Side-chain swaps in a nanobody against 2-oxoglutarate carboxylase

The target comes from the large subunit of a bacterial 2-oxoglutarate carboxylase.

Target sequence: MATEVTVPMVGKIVNVLCKVGDKVAEDDQIATLEAMKMEMPIPAPTGGVIKEILVSAGQEVDADQVLAIIE

Starting nanobody, numbered sequentially along the chain: QVQLVESGGGLVQAGGSLRLSCAASGLTFDIYFSGWFRQAPGKEREFVAAIDDNGIKYYADSVKGRFTISRDNSKNTQYLQMNSLKPEDTAVYYCAAILEPERNSEDGFAYWGQGTQVTVSS

In silico complex, binder last:
Amino acid sequence: MATEVTVPMVGKIVNVLCKVGDKVAEDDQIATLEAMKMEMPIPAPTGGVIKEILVSAGQEVDADQVLAIIE
Amino acid sequence: QVQLVESGGGLVQAGGSLRLSCAASGLTFDIYFSGWFRQAPGKEREFVAAIDDNGIKYYADSVKGRFTISRDNSKNTQYLQMNSLKPEDTAVYYCAAILEPERNSEDGFAYWGQGTQVTVSS
Repeated sequence: MATEVTVPMVGKIVNVLCKVGDKVAEDDQIATLEAMKMEMPIPAPTGGVIKEILVSAGQEVDADQVLAIIE
Repeated sequence: QVQLVESGGGLVQAGGSLRLSCAASGLTFDIYFSGWFRQAPGKEREFVAAIDDNGIKYYADSVKGRFTISRDNSKNTQYLQMNSLKPEDTAVYYCAAILEPERNSEDGFAYWGQGTQVTVSS
């Protein structure tokens, strides 16, 4: 089944490090989140293939917002 | 009142290990997201590791593979296992938390510990 990659806290997406069709392993960095003036890596929660990318660089996001879908 | 108390810091040789603990008390809401930050003298505070309420773990690149975060919900305590320590890991380590009502606050972490010193000698 599809796995959602989510944001842990309010912030802004600094960059997205993958694209649709990429194969990722668990813990591979999907994106970088800026929160509290600090950058945090957002990891893949499981291995799989990126099916969707739902955010772009510069986008403000809320906690639990879905960034990507892995299958 | 909510308090976060760190313990486990100290002096250790390069290549050694330490385990930090952060015990939370006075909680009126569940912990949504919690983690560790560190600050070396003359530097800005930086993210180290965190764990969310779904168990997803977050690590800065500089510690990935060496540090492991975990949480014991029955004791409201989180742990940072620090292995293969390097002199550049020397810093004051702060525990921090976001509780459920604050999950979308733009102010970030609402609760911080007082910090515990970690010193890694070469």

Every structure and outcome here is a computed prediction, and none has been checked by experiment.

Problem: The nanobody's Tyr58, in CDR2, rests against target Pro8, Ile42 and Pro43. Suppose someone swaps in Y58W. Would that be an upgrade for binding?

Solution: No, a predicted downgrade, so the starting design remains the baseline. The mutant cannot be placed reliably on the target, perhaps because the larger ring fits this patch poorly.

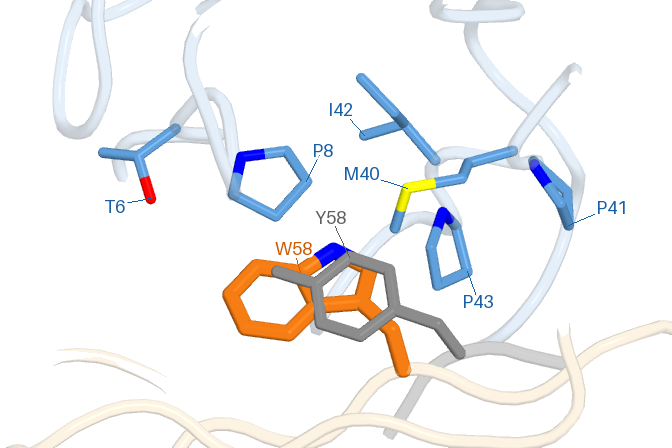
Y58W near target Pro8, Ile42 and Pro43, with the old side chain gray, the new one orange and target residues blue. The close-ups each come from a single predicted structure, whose polar contacts are dashed; the discussion ignores those that don't recur across predictions.

Problem: Tyr32 in CDR1 lies against target Pro8, Ala63 and Asp64, hydrogen bonding to Asp64 and the Pro8 backbone. Does Y32T improve binding, or is it a liability?

Solution: It improves predicted binding and becomes the baseline. Thr32 makes no lasting contact, but binder Arg103 gains a backbone-to-backbone hydrogen bond with target Val10. Binder Arg45 and Ile56 reach target Met38 and Pro43 respectively, while binder Phe109 leaves target Met9. Removing the ring may let the nanobody settle differently.

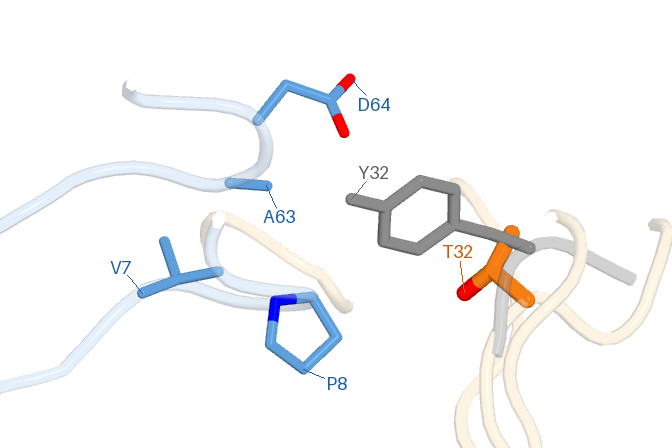
Y32T beside target Pro8, Ala63 and Asp64.

Problem: Binder Phe33 sits against target Pro8, Met9 and Met40, while Ser105 in CDR3 grazes target Val10. Give me a call on F33H/S105K: keep, cut, or indifferent?

Solution: Cut; predicted binding worsens sharply, and no dependable complex emerges. A polar histidine probably suits that greasy patch poorly, though the lysine may share the blame.

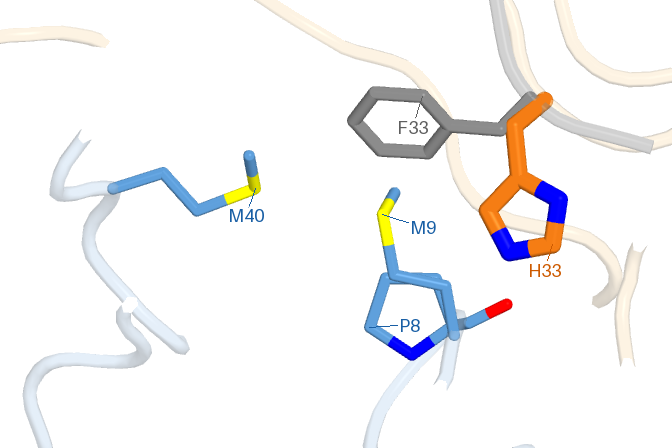
F33H overlaid on the earlier pose, with target Pro8, Met9 and Met40.

Problem: Glu106 in CDR3 only brushes target Val10. What is the net effect on binding when the baseline takes on E106R?

Solution: A predicted net gain, and the swap is carried forward. Arg106 lies against target Val10 and forms salt bridges with target Glu60 and Asp62. Reversing the charge likely turns repulsion from this acidic patch into attraction.

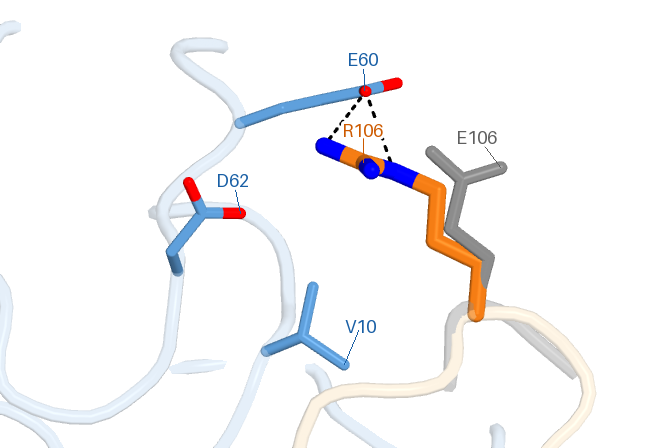
E106R with target Val10, Glu60 and Asp62.

Problem: Binder Thr32 has no stable contact. Arg103 in CDR3 touches target Met9 and Ala63, hydrogen bonds to the target backbone at Pro8 and Val10, and forms a salt bridge with target Asp64. Suppose someone swaps in T32H/R103K. Would that be an upgrade?

Solution: Yes, a predicted upgrade, and both swaps join the baseline. His32 now bonds to the target's Pro8 backbone, while Lys103 keeps the Ala63 contact and Asp64 bridge. Binder Phe109 regains target Met9, though binder Arg106 loses its bridge to target Asp62. The new residues appear to divide the arginine's work, and neither can be credited alone.

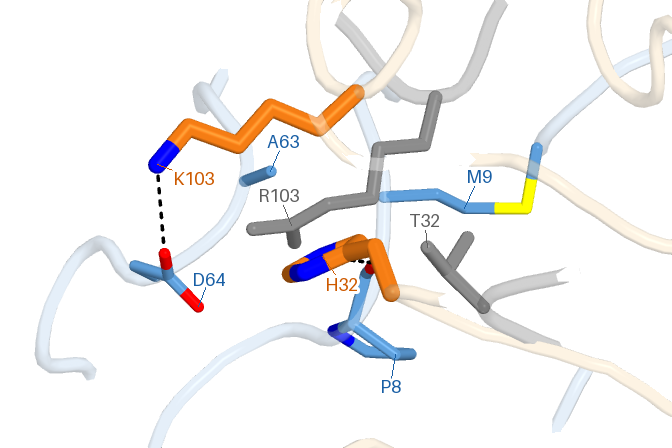
T32H/R103K with target Pro8, Met9, Ala63 and Asp64.

Problem: Binder Phe33 covers target Pro8, Met9 and Met40, and binder Tyr58 covers target Pro8, Ile42 and Pro43. Does F33Y/Y58D improve binding, or is it a liability?

Solution: It's a severe predicted liability, with no trustworthy bound arrangement. Trading a ring for a short, charged aspartate on a nonpolar surface is a plausible cause, although the added hydroxyl at 33 could also matter.

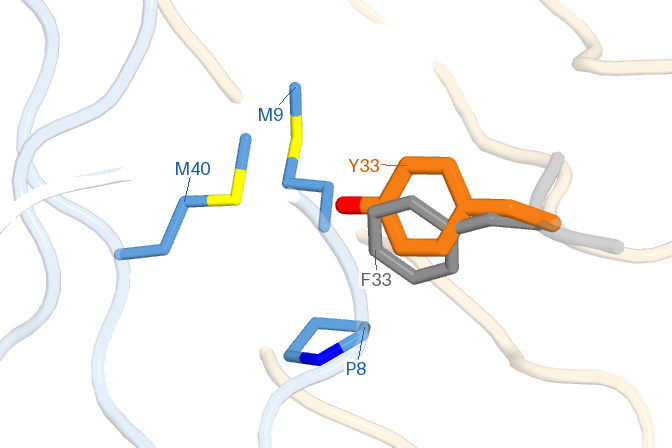
F33Y overlaid on the earlier pose, with target Pro8, Met9 and Met40.

Problem: Asp53 in CDR2 has no consistent partner on the target. Give me a call on D53R: keep, cut, or indifferent?

Solution: Cut; modelled binding worsens greatly. Arg53 gains a salt bridge to target Asp64, but binder His32 loses its bond to target Pro8, and binder Ile56 leaves target Pro43 and Pro45. Reaching for an acid already paired with binder Lys103 may disturb the surrounding fit.

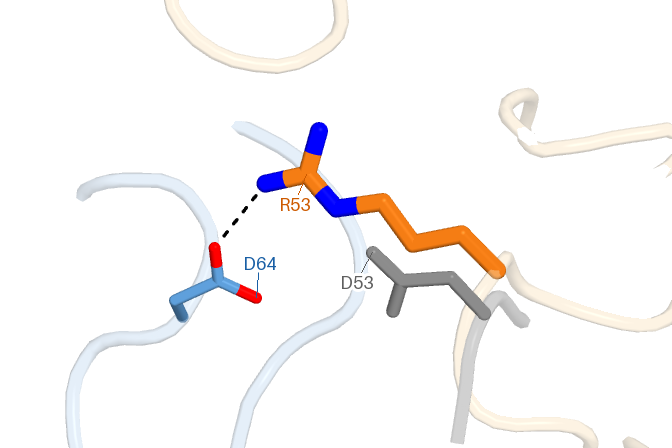
D53R with target Asp64.

Problem: In CDR3, Asn104 hydrogen bonds to the backbone of target Ala63, and Gly108 skims target Met9 and Met36. What is the net effect on binding of N104S/G108Y?

Solution: A large predicted loss. Tyr108 leans on target Met36, but Ser104 holds nothing, and binder Arg106 lets go of target Val10 and Glu60. Serine may be too short for the backbone bond, or losing the flexible glycine may reshape the loop.

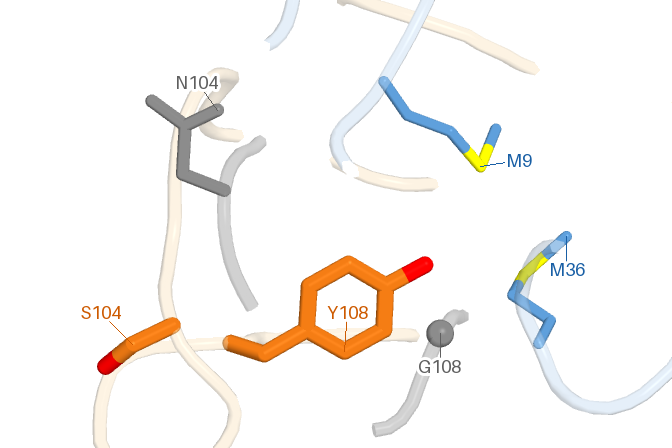
N104S/G108Y with target Met9 and Met36, the old binder overlaid on the new pose.

Problem: Binder Asp52 lightly touches target Pro8, as binder Ser105 does target Val10. Suppose someone swaps in D52G/S105L. Would that be an upgrade for binding?

Solution: No, a computed downgrade. Gly52 makes no regular contact, and Leu105 still only grazes target Val10. Binder Ile56 loses target Pro43 as binder Arg45 gains target Met38. These small shifts do not clearly explain the result.

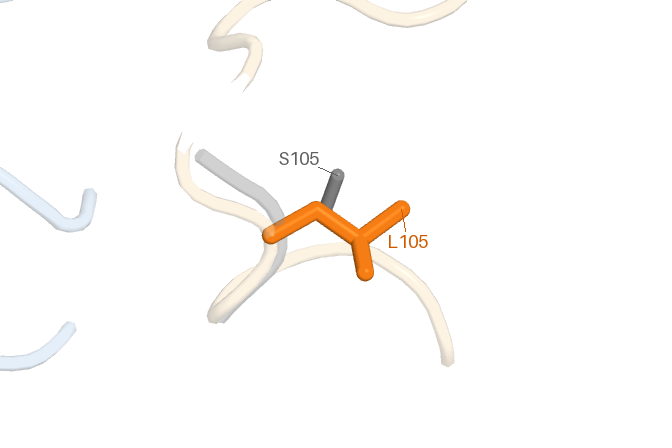
S105L, with no target residue near enough to draw.

Problem: Binder Phe33 contacts target Pro8, Met9 and Met40, and Phe109 in CDR3 presses on target Met9 and Met36. Does F33L/F109K improve binding, or is it a liability?

Solution: It's a major liability in the prediction. Leu33 retains target Pro8 and Met9, and binder Tyr58 picks up target Met40, but Lys109 finds no partner. The likelier culprit is the charged lysine, a poor substitute for a ring lying against methionines.

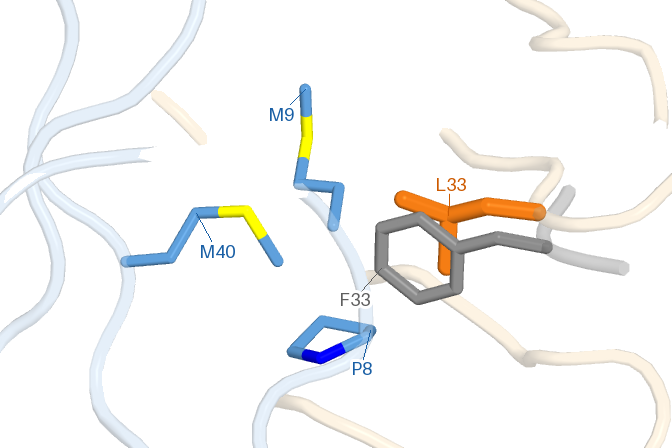
F33L with target Pro8, Met9 and Met40.

Problem: Binder Asn104 bonds to the backbone of target Ala63. Give me a call on N104H: keep, cut, or indifferent?

Solution: Cut; predicted binding falls steeply. His104 bonds to target Asp62 instead, while binder Phe109 loses target Met9 and binder Ile56 loses target Pro43 and Pro45. This lone swap shows that position 104 matters in the model, probably because asparagine's backbone bond helps seat the loop.

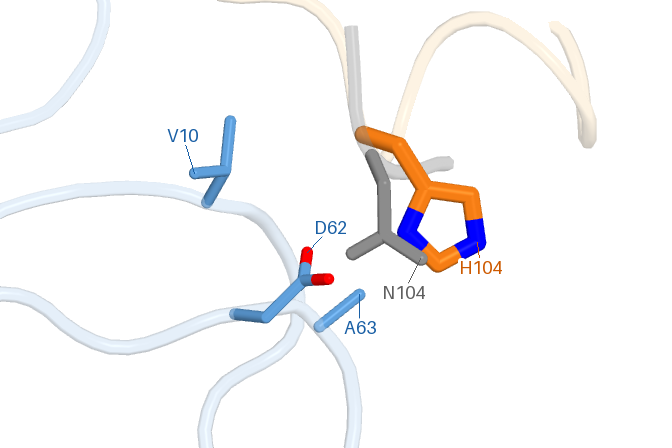
N104H with target Val10, Asp62 and Ala63.

Problem: Ile98, at the base of CDR3, rests on target Met9. What is the net effect on binding when the baseline becomes the I98T mutant?

Solution: A predicted net loss. Thr98 no longer holds target Met9, and no other contact changes. The smaller, more polar side chain presumably leaves the methionine less well covered.

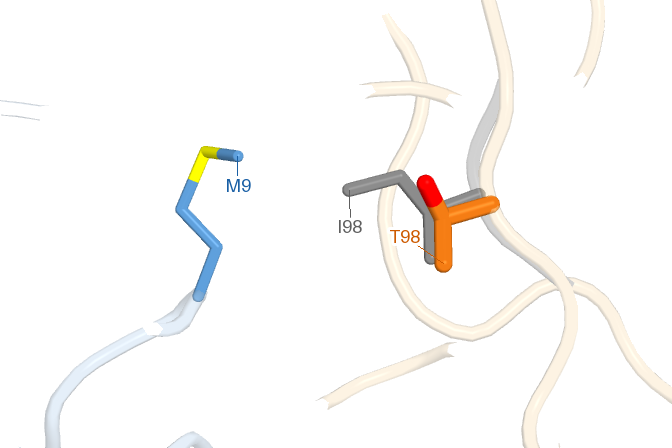
I98T beside target Met9.

Problem: Binder Lys103 touches target Ala63 and pairs with target Asp64, while binder Phe109 meets target Met9 and Met36. Suppose someone swaps in K103I/F109W. Would that be an upgrade?

Solution: No, a large predicted downgrade. Ile103 keeps target Ala63 but cannot form the salt bridge, Trp109 has no settled contact, and binder Asn104 loses its backbone bond. Both the missing charge and an oversized ring could contribute.

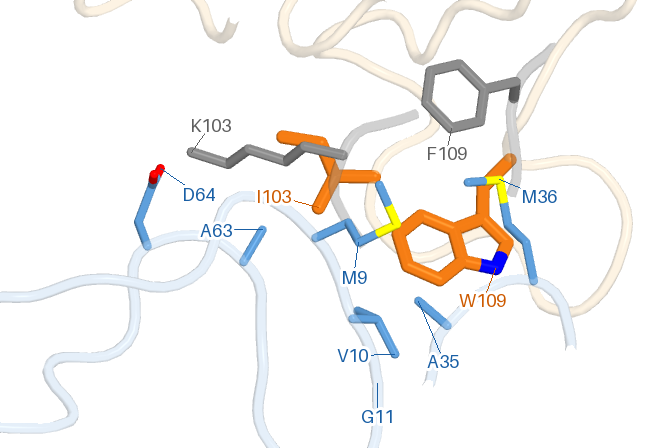
K103I/F109W with target Met9, Met36, Ala63 and Asp64.

Problem: Binder Tyr58 lies across target Pro8, Ile42 and Pro43. Does Y58K improve binding, or is it a liability?

Solution: It's a serious predicted liability, and the mutant finds no convincing placement. Together with the tryptophan and aspartate mutants, this suggests that the patch prefers an uncharged ring of about tyrosine's size.

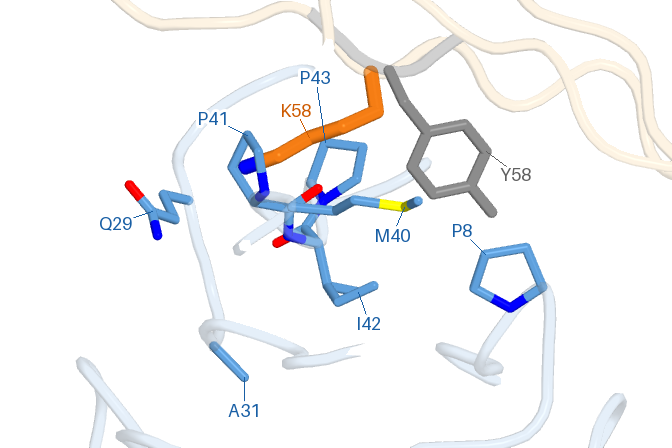
Y58K overlaid on the earlier pose, with target Pro8, Met40, Ile42 and Pro43.

Problem: Binder Lys103 contacts target Ala63 and bridges to target Asp64, and binder Gly108 just reaches target Met9 and Met36. Give me a call on K103H/G108A: keep, cut, or indifferent?

Solution: Cut; expected binding is much weaker. His103 merely brushes target Val10, Ala108 has no firm contact, and binder Asn104 again loses its bond to target Ala63. Short and mostly neutral, histidine probably cannot replace lysine's charge, though the alanine's share is unknown.

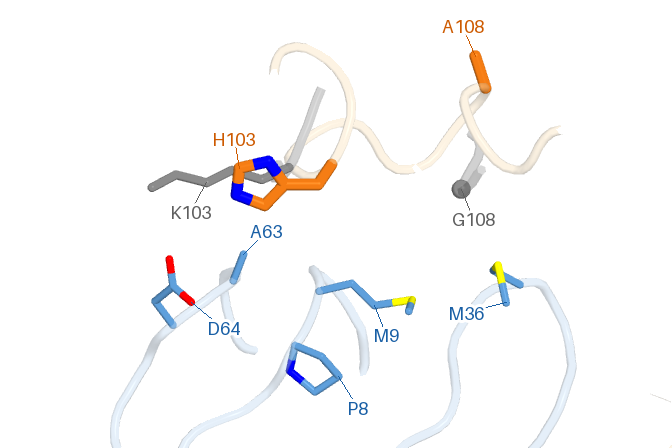
K103H/G108A with target Met9, Met36, Ala63 and Asp64.

Problem: Binder Ile98 sits on target Met9, and binder Asn104 bonds to the target's Ala63 backbone. What is the net effect on binding of I98M/N104L?

Solution: A heavy computed loss. Met98 preserves the contact with target Met9, but Leu104 only skims target Val10 and Met36. Binder Arg106 loses target Val10 and Glu60, and binder Phe109 loses target Met9. Leucine's side chain cannot hydrogen bond, so position 104 is the stronger suspect.

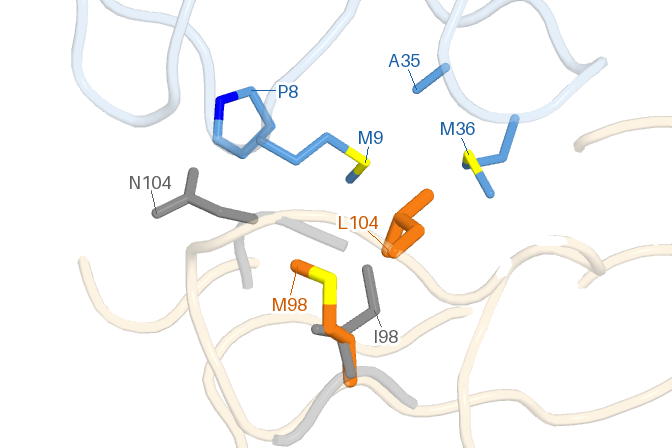
I98M/N104L with target Met9 and Met36, the old binder overlaid on the new pose.

Problem: Binder Phe33 lies against target Pro8, Met9 and Met40, while Asp107 in CDR3 grazes target Met36. Suppose someone swaps in F33L/D107E. Would that be an upgrade for binding?

Solution: Yes, a predicted upgrade, and both swaps are kept. Leu33 holds target Pro8 and Met9, while Glu107 still only grazes target Met36. Binder Tyr58 takes over target Met40 and binder Trp112 gains target Met36, though binder Ile56 loses target Pro43. Leucine may give its neighbours room while staying nonpolar, but neither swap is tested alone. The result also points to Lys109 as the trouble in F33L/F109K.

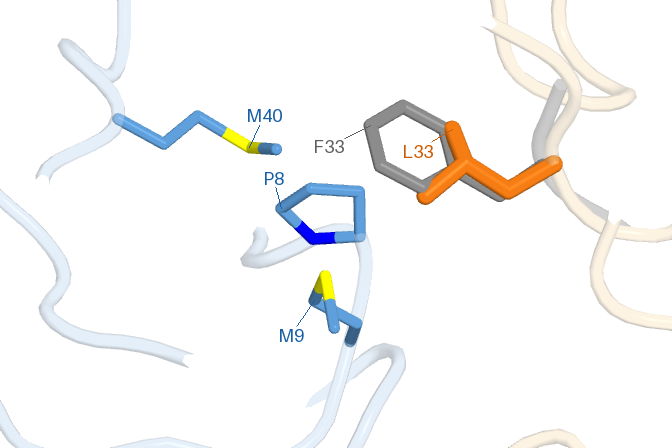
F33L beside target Pro8, Met9 and Met40.

This last mutant is the best overall. It differs from the start by Y32H/F33L/R103K/E106R/D107E and is predicted to bind far better, with a confidently modelled interface.

Final sequence: QVQLVESGGGLVQAGGSLRLSCAASGLTFDIHLSGWFRQAPGKEREFVAAIDDNGIKYYADSVKGRFTISRDNSKNTQYLQMNSLKPEDTAVYYCAAILEPEKNSREGFAYWGQGTQVTVSS

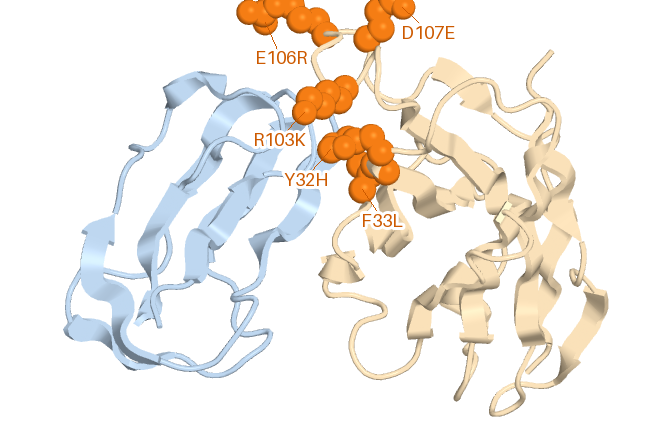
The whole final complex, with the target pale blue, the binder pale orange and side chains that differ from the start as orange spheres.

The predictions favor a binder that covers the target's prolines and methionines with well-fitting nonpolar groups. Binder Tyr58 spans target Pro8, Met40, Ile42 and Pro43, while binder Leu33, Ile98 and Phe109 gather around target Met9. From the framework, Phe37, Phe47 and Trp112 cover target Met38, Met40 and Met36 respectively.

At the target's acidic edge, they favor long, positive side chains, with binder Lys103 facing target Asp64 and binder Arg106 facing target Glu60. Binder His32, Lys64 and Asn104 add hydrogen bonds to the target backbone at Pro8, Asp27 and Ala63, and every mutant that replaces Asn104 fares much worse.

They disfavor charge or tryptophan at binder positions 58 and 109, more polar residues at 33 and 98, loss of the positive charge at 103, and replacement of Gly108, although several of these warnings rest on paired swaps. A new salt bridge that displaces existing contacts, as at binder position 53, is also predicted to cost more than it brings.